A minibinder for an SsgA family regulator

Our target is an SsgA family sporulation and cell division regulator from an unclassified Kitasatospora, possibly a single domain of it: MTTRTRVTTAVTAELLLPDAVRLPVRSTWRYDCGDPFAVHVDFDVEPGISEHWTFSRDLLAEGLDVPAGYGDVLIEPEAGHQHVLLILRGVDGSTAVLRAGCAGLQEFLRRSFAGVPSGGEQYRADLDEWIRAALDNGGLDSGGQTPSSHR

We start from this 68-residue minibinder: GRREFFATSIEFNEEYFLENPDEVIEGLERIFGAYEAKFEKYPDSEYFDKEAFKKHKESTLKRAAELQ

This is the structural model for those sequences.
């Protein structure tokens, strides 16, 4: 039936600290069609422990090209567009600035958009909900092909 | 909503935890303690939700206890 889109990639970013200190931070970027508007990022902060961030896929896509942001996430490319800055506001109002390579994130996004095109996110969310509900009820011989989020 | 676009949560890898439970628990305590210290230092900050953080901390520690 429908292939479930799940994209995962690893990116080593740099946490930019005062006095020109840069710390490498491993991160895992995930997109799942079950949450089609969002990307999920885990930043490894200690062995076996990560900080999890969720923000708009469209925000990431825009931020790789031009400065973009709203709320607690600002994303902007560096000159030359080989790297991007992720400016994240923490729970204490402080900001963390991470620097990551654009190429890996561009490929991550390309794979995510190949599975769920821009503008198709709501339809995919409705379809996945309908399929999950049908499988939970054991009804797979439905004659209908229109996804629906209501019952 | 707002949590979908700005959500800091502390996650631990369960496979790593099962092999290294004391190390992970100590790390969680350090990280949660650092956040709690920030909340005490900035009690009037509009950017933190103490209740959501407390629930997350409790849920995370409960999950760790259940795995052991």

The site centres on a target strand running from Ile49 to Ser56, together with neighbouring loops. The binder lays its own strand alongside, pairing backbone to backbone with the target's Ser50 and His52. Its second helix covers the target's Glu46 and Ile49 and reaches Val91 and Asp92, while a later binder loop meets Arg89 and Val91.

Nothing here is measured: every structure and every outcome is a computed prediction. We compare each mutant with the working design, meaning the best one so far.

1. Against the working design, Tyr16Leu loses heavily on predicted affinity. Tyr16, in the binder's first helix, rests on the target's Pro47 and Gly48, and with leucine there the complex can no longer be modelled reliably. Proline and glycine offer a shallow surface that suits a flat ring, and a shorter, branched side chain probably covers it poorly. We keep tyrosine.

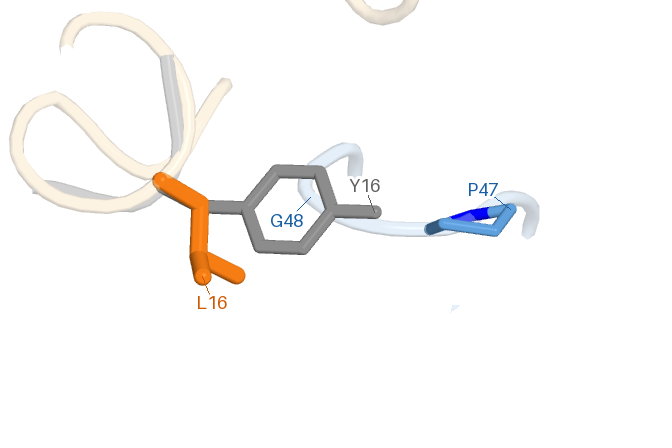
Tyr16Leu, laid onto the earlier design's pose near target Pro47 and Gly48, with the old side chain gray, the new one orange and target residues blue. The close-ups each come from a single predicted structure, whose polar contacts are dashed; the description keeps to bonds found in a majority of the models.

2. The Ala7Val mutant is predicted to bind about as well as the working design. On the binder's strand, alanine only grazes the target's His52, Trp53 and Thr54, and valine does the same. The extra carbons seem to find nothing to hold, so we leave the substitution behind.

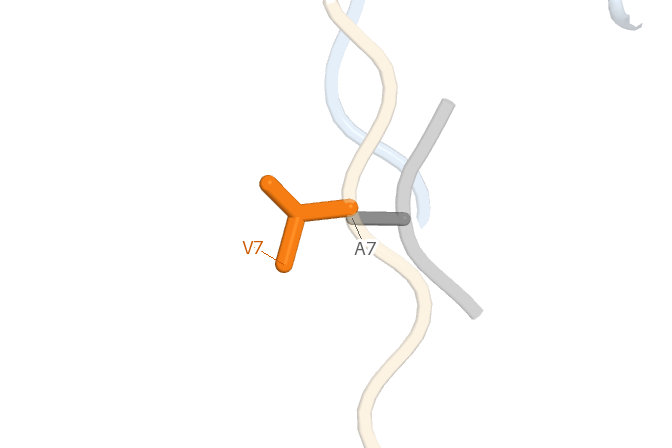
Ala7Val, with no target residue close enough to be drawn.

3. With Tyr47Gln, modelled affinity holds steady. The binder's loop tyrosine lies against the target's Arg89, whereas glutamine gives that up and just brushes Asp72. Meanwhile binder Tyr42 settles against target Asp92, which may offset the loss. The working design stays as it is.

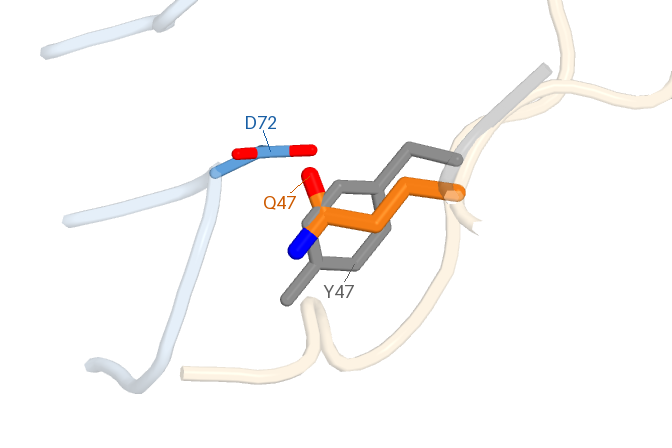
Tyr47Gln near target Asp72, with the old binder laid onto the new pose.

4. For Tyr35Val, the predicted call is worse. From the second helix, tyrosine hydrogen-bonds to the target's Glu51 and packs against Val91. Valine has neither the hydroxyl nor the reach, and makes only slight contact with Asp92. Losing both the polar and the nonpolar interaction plausibly explains the drop, and tyrosine stays.

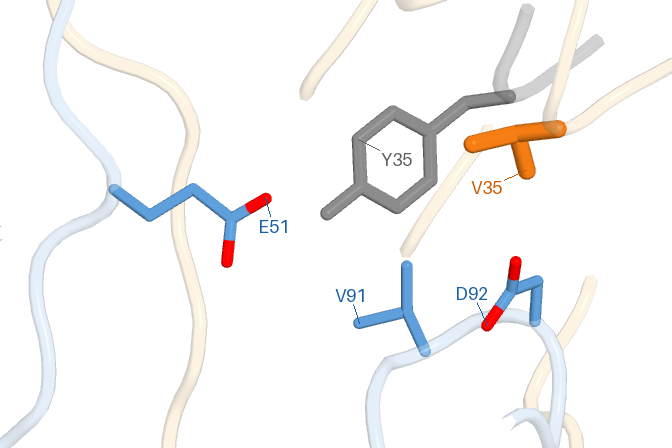
Tyr35Val with target Glu51, Val91 and Asp92.

5. Gly27Gln likely gives a looser binder than the working design. Gly27 sits in the second helix, in faint contact with the target's Glu46 and Ile49, and the glutamine mutant has no dependable docked structure. Perhaps the absence of a side chain is what lets the helix lie close here. We retain glycine.

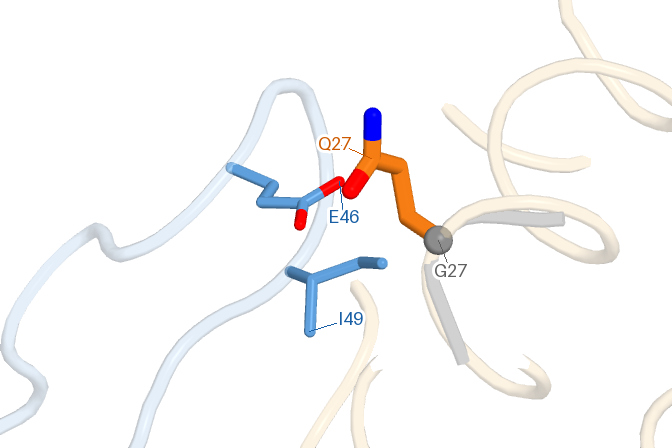
Gly27Gln, laid onto the earlier design's pose, with target Glu46 and Ile49.

6. The Gly27Lys substitution sharply reduces predicted affinity. You might imagine lysine pairing with the target's Glu46, which the glycine skirts, but no trustworthy pose emerges. A complementary charge apparently cannot make up for the room a long side chain needs, and the mutant is dropped.

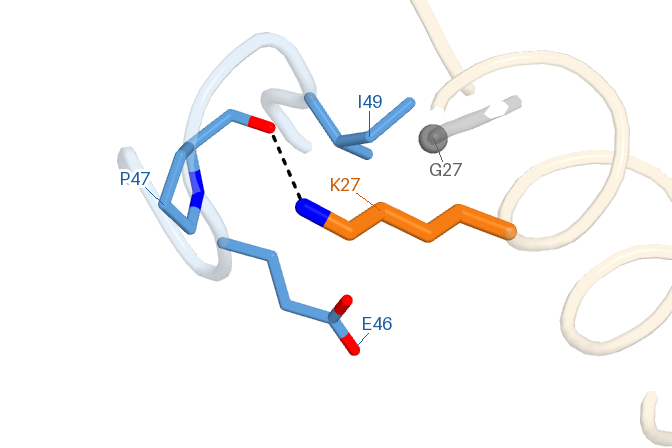
Gly27Lys with target Glu46, Pro47 and Ile49.

7. Against the working design, Gly27Leu loses by a wide margin in predicted affinity. Leucine would be a natural hydrophobic partner for the target's Ile49, yet the placement of the binder again becomes uncertain. With neutral polar, charged and nonpolar replacements all losing, size looks like the shared problem. Glycine remains.

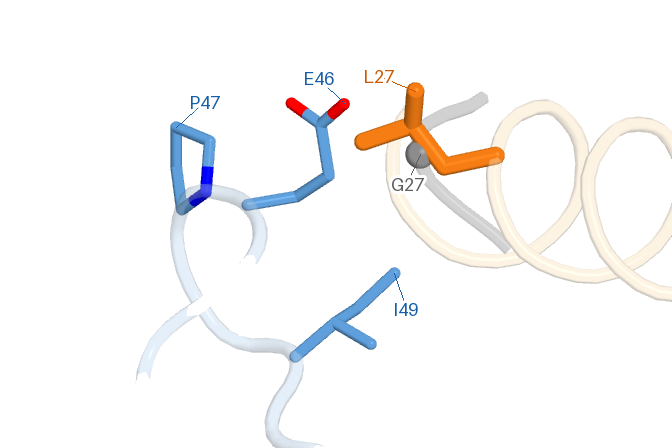
Gly27Leu with target Glu46, Pro47 and Ile49.

8. The Ser9Ala mutant is predicted to be a much weaker binder. Ser9, on the binder's strand, forms a backbone hydrogen bond with the target's His52, and the mutant cannot be docked with confidence. Alanine has the same backbone groups, so the contacts do not explain this. We keep serine.

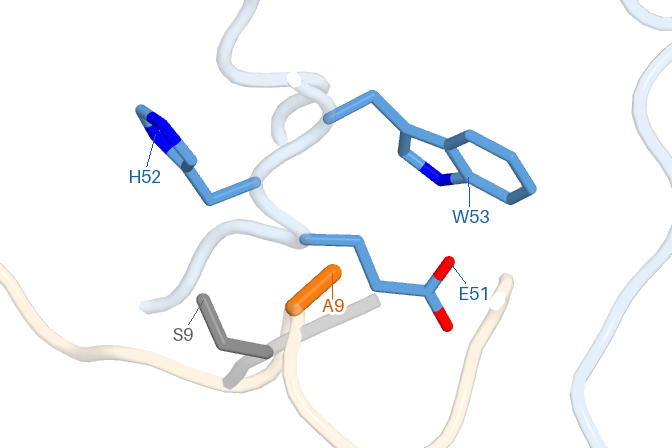
Ser9Ala, laid onto the earlier design's pose, with target Glu51, His52 and Trp53.

9. When we make Phe12Leu/Arg30Leu, computed affinity falls. On the strand, Phe12 lightly touches the target's Gly48 and Ile49, and leucine retains only the touch on Gly48. In the second helix, Arg30 forms a salt bridge with target Glu46, which uncharged leucine merely grazes. Either substitution could be responsible, and neither goes forward.

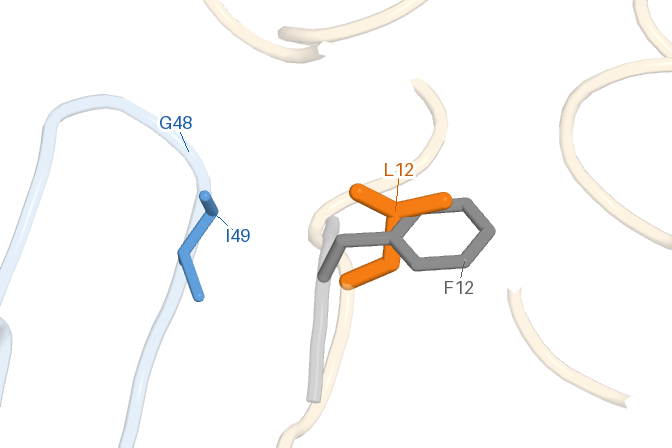
The Phe12Leu substitution with target Gly48 and Ile49.

10. For Leu28Phe, the prediction is no real difference. Both side chains pack from the second helix against the target's Ile49, while binder Ile31 shifts from Ile49 to Val45. The larger hydrophobic group seems to rearrange the packing without improving it, so leucine stays.

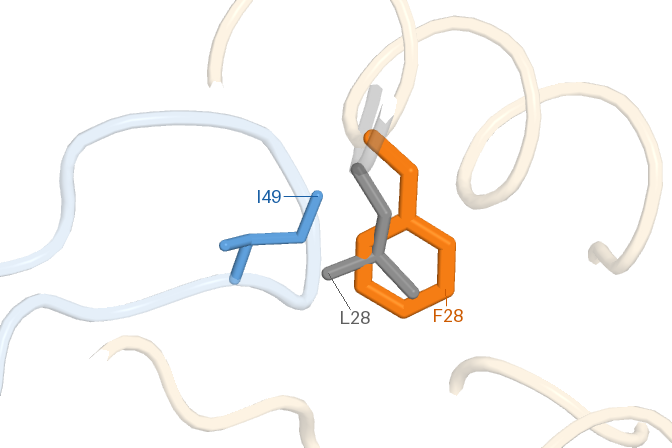
Leu28Phe with target Ile49.

11. Arg30Asn likely binds on a par with the working design. The salt bridge to the target's Glu46 dwindles to a marginal contact. Elsewhere, binder Phe5 gains packing on target Phe37 and Ala38, and binder Ala7 gains a backbone hydrogen bond with target Thr54. The bridge appears dispensable here, although those gains may mask a cost. We carry on with arginine.

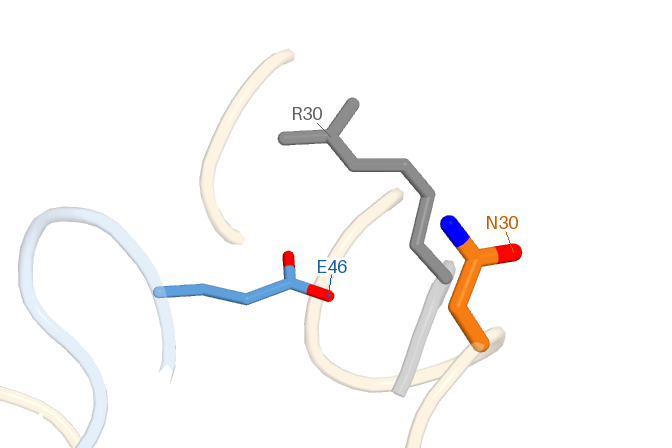
Arg30Asn with target Glu46.

12. The Glu4Pro substitution is neutral for predicted affinity. In the loop before the binder's strand, glutamate has no lasting contact with the target, and proline only skims Ser56. Proline restricts the backbone, but that brings no evident benefit at this margin of the interface, and we do not adopt it.

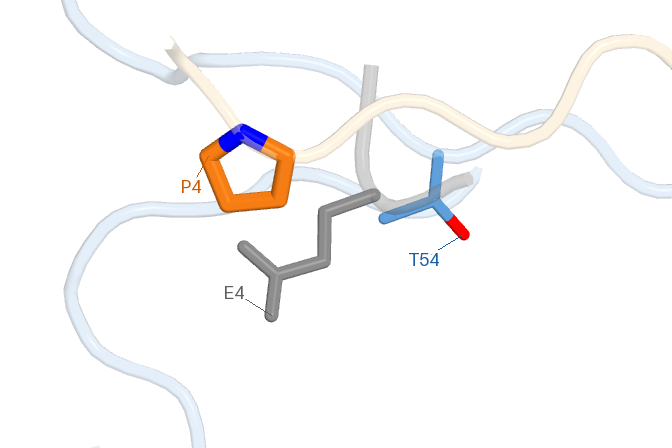
Glu4Pro with target Thr54.

13. Against the working design, Leu28Ala loses badly on modelled affinity. Leucine packs against the target's Ile49, and trimming it to a methyl group leaves no convincing bound arrangement. Since phenylalanine is tolerated, the position probably needs hydrophobic bulk, whether to cover Ile49 or to support the binder's own fold. Leucine is kept.

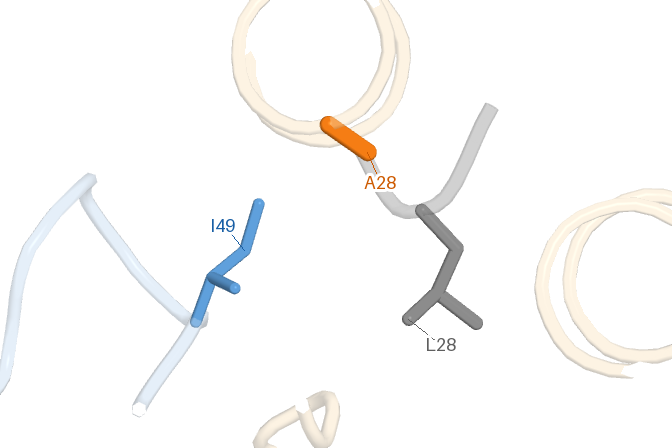
Leu28Ala with target Ile49.

14. The Asn13Asp/Tyr47His mutant is predicted to be a stronger binder. Just past the binder's strand, aspartate keeps asparagine's backbone hydrogen bond to the target's Gly48, though it loses the packing there. Histidine preserves tyrosine's packing on target Arg89 and adds a hydrogen bond to it. A compact ring with polar nitrogens may suit this charged patch, but the substitutions arrive together, so we cannot credit either alone. Both enter the working design.

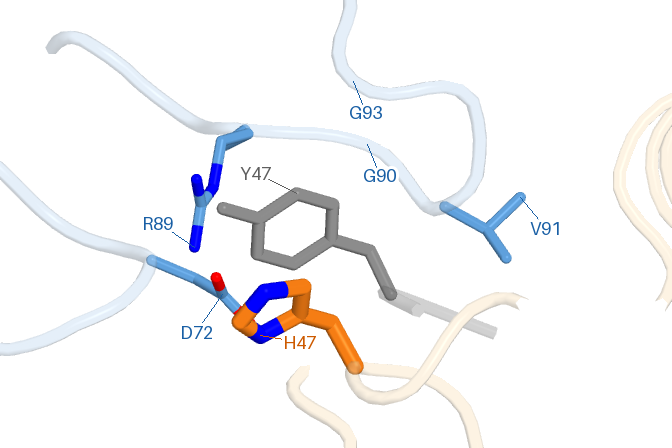
The Tyr47His substitution with target Asp72, Arg89, Gly90, Val91 and Gly93.

15. With Glu11His, predicted affinity stays level. This strand position keeps its backbone hydrogen bond to the target's Ser50, and the new ring lies against target His52. However, binder His47 loses its packing on target Arg89, so gain and loss may cancel. Glutamate stays.

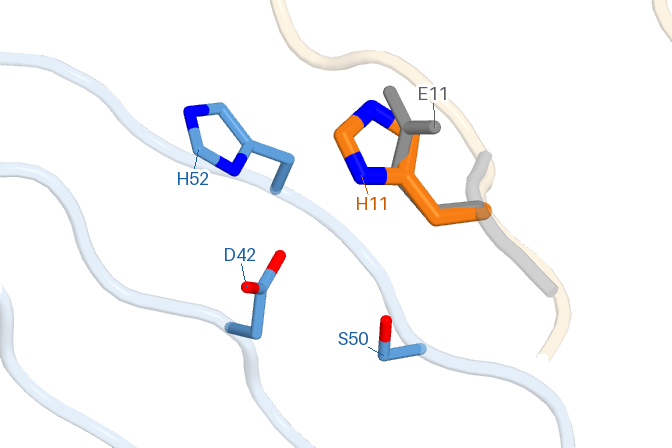
Glu11His with target Asp42, Ser50 and His52.

16. For Thr8Phe, the predicted call is better. In the working design, this strand threonine packs on the target's Glu51, while phenylalanine spans Glu51 and Trp53. Nearby, binder Phe5 meets target Ser56, binder Ala7 forms a backbone hydrogen bond with target Thr54, and binder Glu11 packs on target His52. The broad ring plausibly covers the tryptophan better and helps seat the whole strand. We carry Phe8 forward.

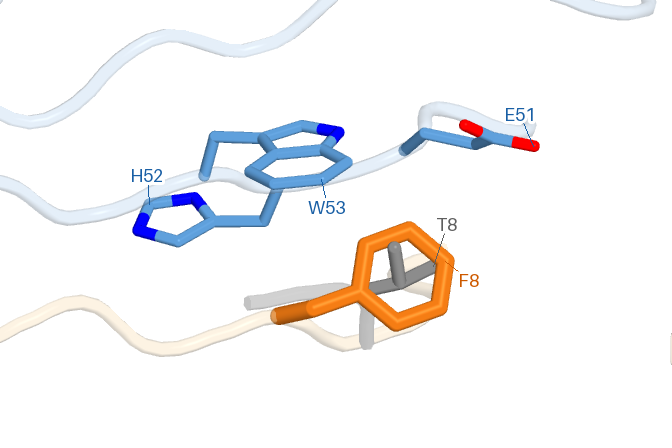
Thr8Phe with target Glu51, His52 and Trp53.

17. Arg3Lys likely binds about as tightly as the working design. Arg3, in the binder's opening loop, forms a salt bridge with the target's Glu62. Lysine keeps the charge but makes no persistent contact. Such a peripheral bridge probably contributes little, as water competes for both partners. The working design is unchanged.

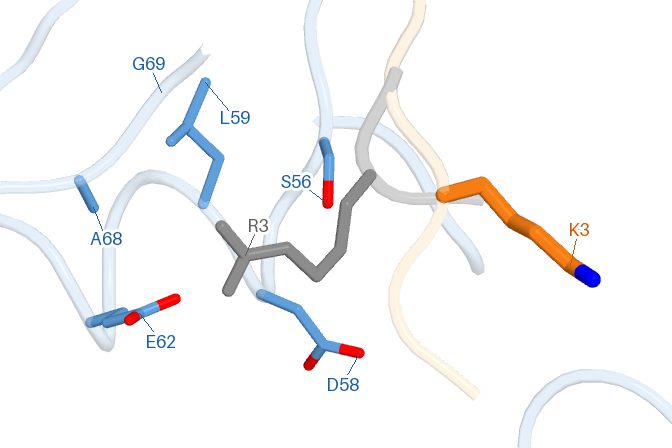
Arg3Lys with target Ser56, Asp58, Leu59, Glu62, Ala68 and Gly69.

18. The Ala7Gly substitution enhances predicted affinity. Alanine and glycine make the same backbone hydrogen bond with the target's Thr54, so the contacts offer no explanation. Glycine's flexibility might ease the strand pairing; simple crowding is less persuasive, since valine is neutral in the starting design. Gly7 joins the working design.

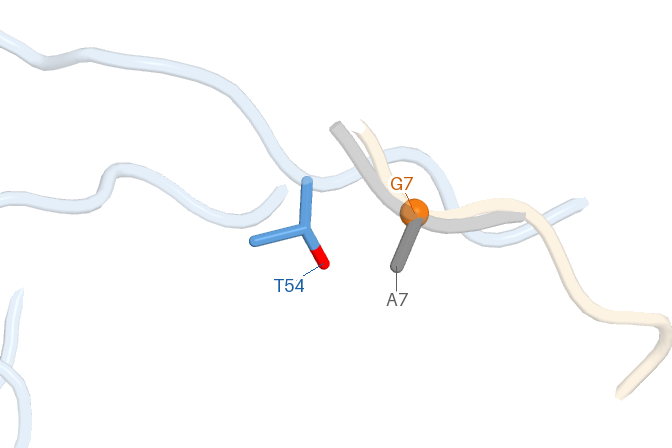
Ala7Gly with target Thr54.

19. Against the working design, Gly27Phe loses heavily on predicted affinity. Where glycine just brushes the target's Glu46 and Ile49, we now have a large ring, and the complex has no reliable model. This fits our inference that the helix leaves little room here. We keep glycine.

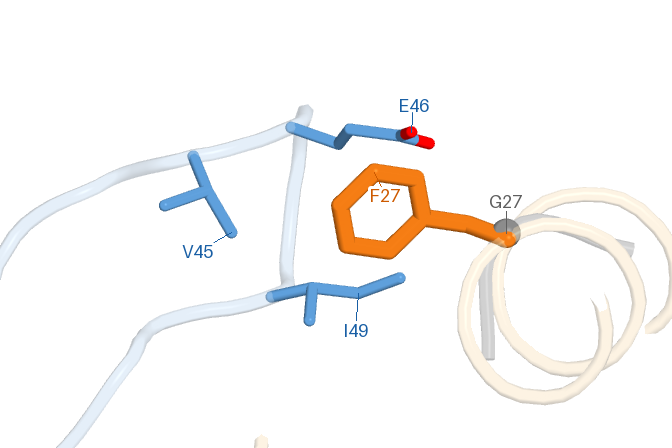
Gly27Phe, laid onto the earlier design's pose, with target Val45, Glu46 and Ile49.

Our best design overall carries Ala7Gly/Thr8Phe/Asn13Asp/Tyr47His. It is predicted to bind far better than the starting design, with a confidently modelled interface, and this is its sequence: GRREFFGFSIEFDEEYFLENPDEVIEGLERIFGAYEAKFEKYPDSEHFDKEAFKKHKESTLKRAAELQ

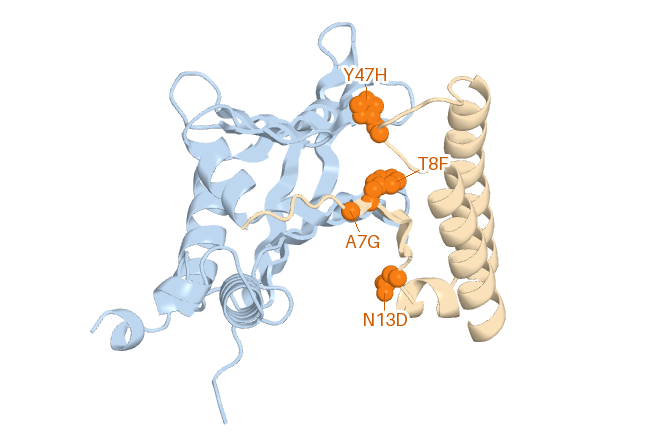
The whole final complex, with the target pale blue, the binder pale orange and side chains that differ from the start as orange spheres.

So what does this target want from a binder? The predictions favor a paired strand, with binder positions 7, 9, 11 and 13 making backbone hydrogen bonds to the target's Thr54, His52, Ser50 and Gly48. Along it they favor glycine at 7, serine over alanine at 9, and phenylalanine at 8, which joins binder Phe6 on target Trp53.

On the helices, they favor binder Tyr16 over target Pro47 and Gly48, a large hydrophobic residue at 28 against target Ile49, and Tyr35 reaching target Glu51. Binder Asp13 and His47 are favored as a pair. In the final model that histidine hydrogen-bonds to target Asp72 instead of Arg89, so its partner is not fixed. Nearby, binder Phe39 and Phe48 cover target Val91, although no mutant tests them.

The salt bridges from binder Arg3 and Arg30 look negotiable. What the predictions advise against is shrinking the side chains at 16, 28 or 35, stripping the hydroxyl from Ser9, making Phe12Leu/Arg30Leu together, or adding bulk at Gly27, where the helix passes the target's Glu46 and Ile49.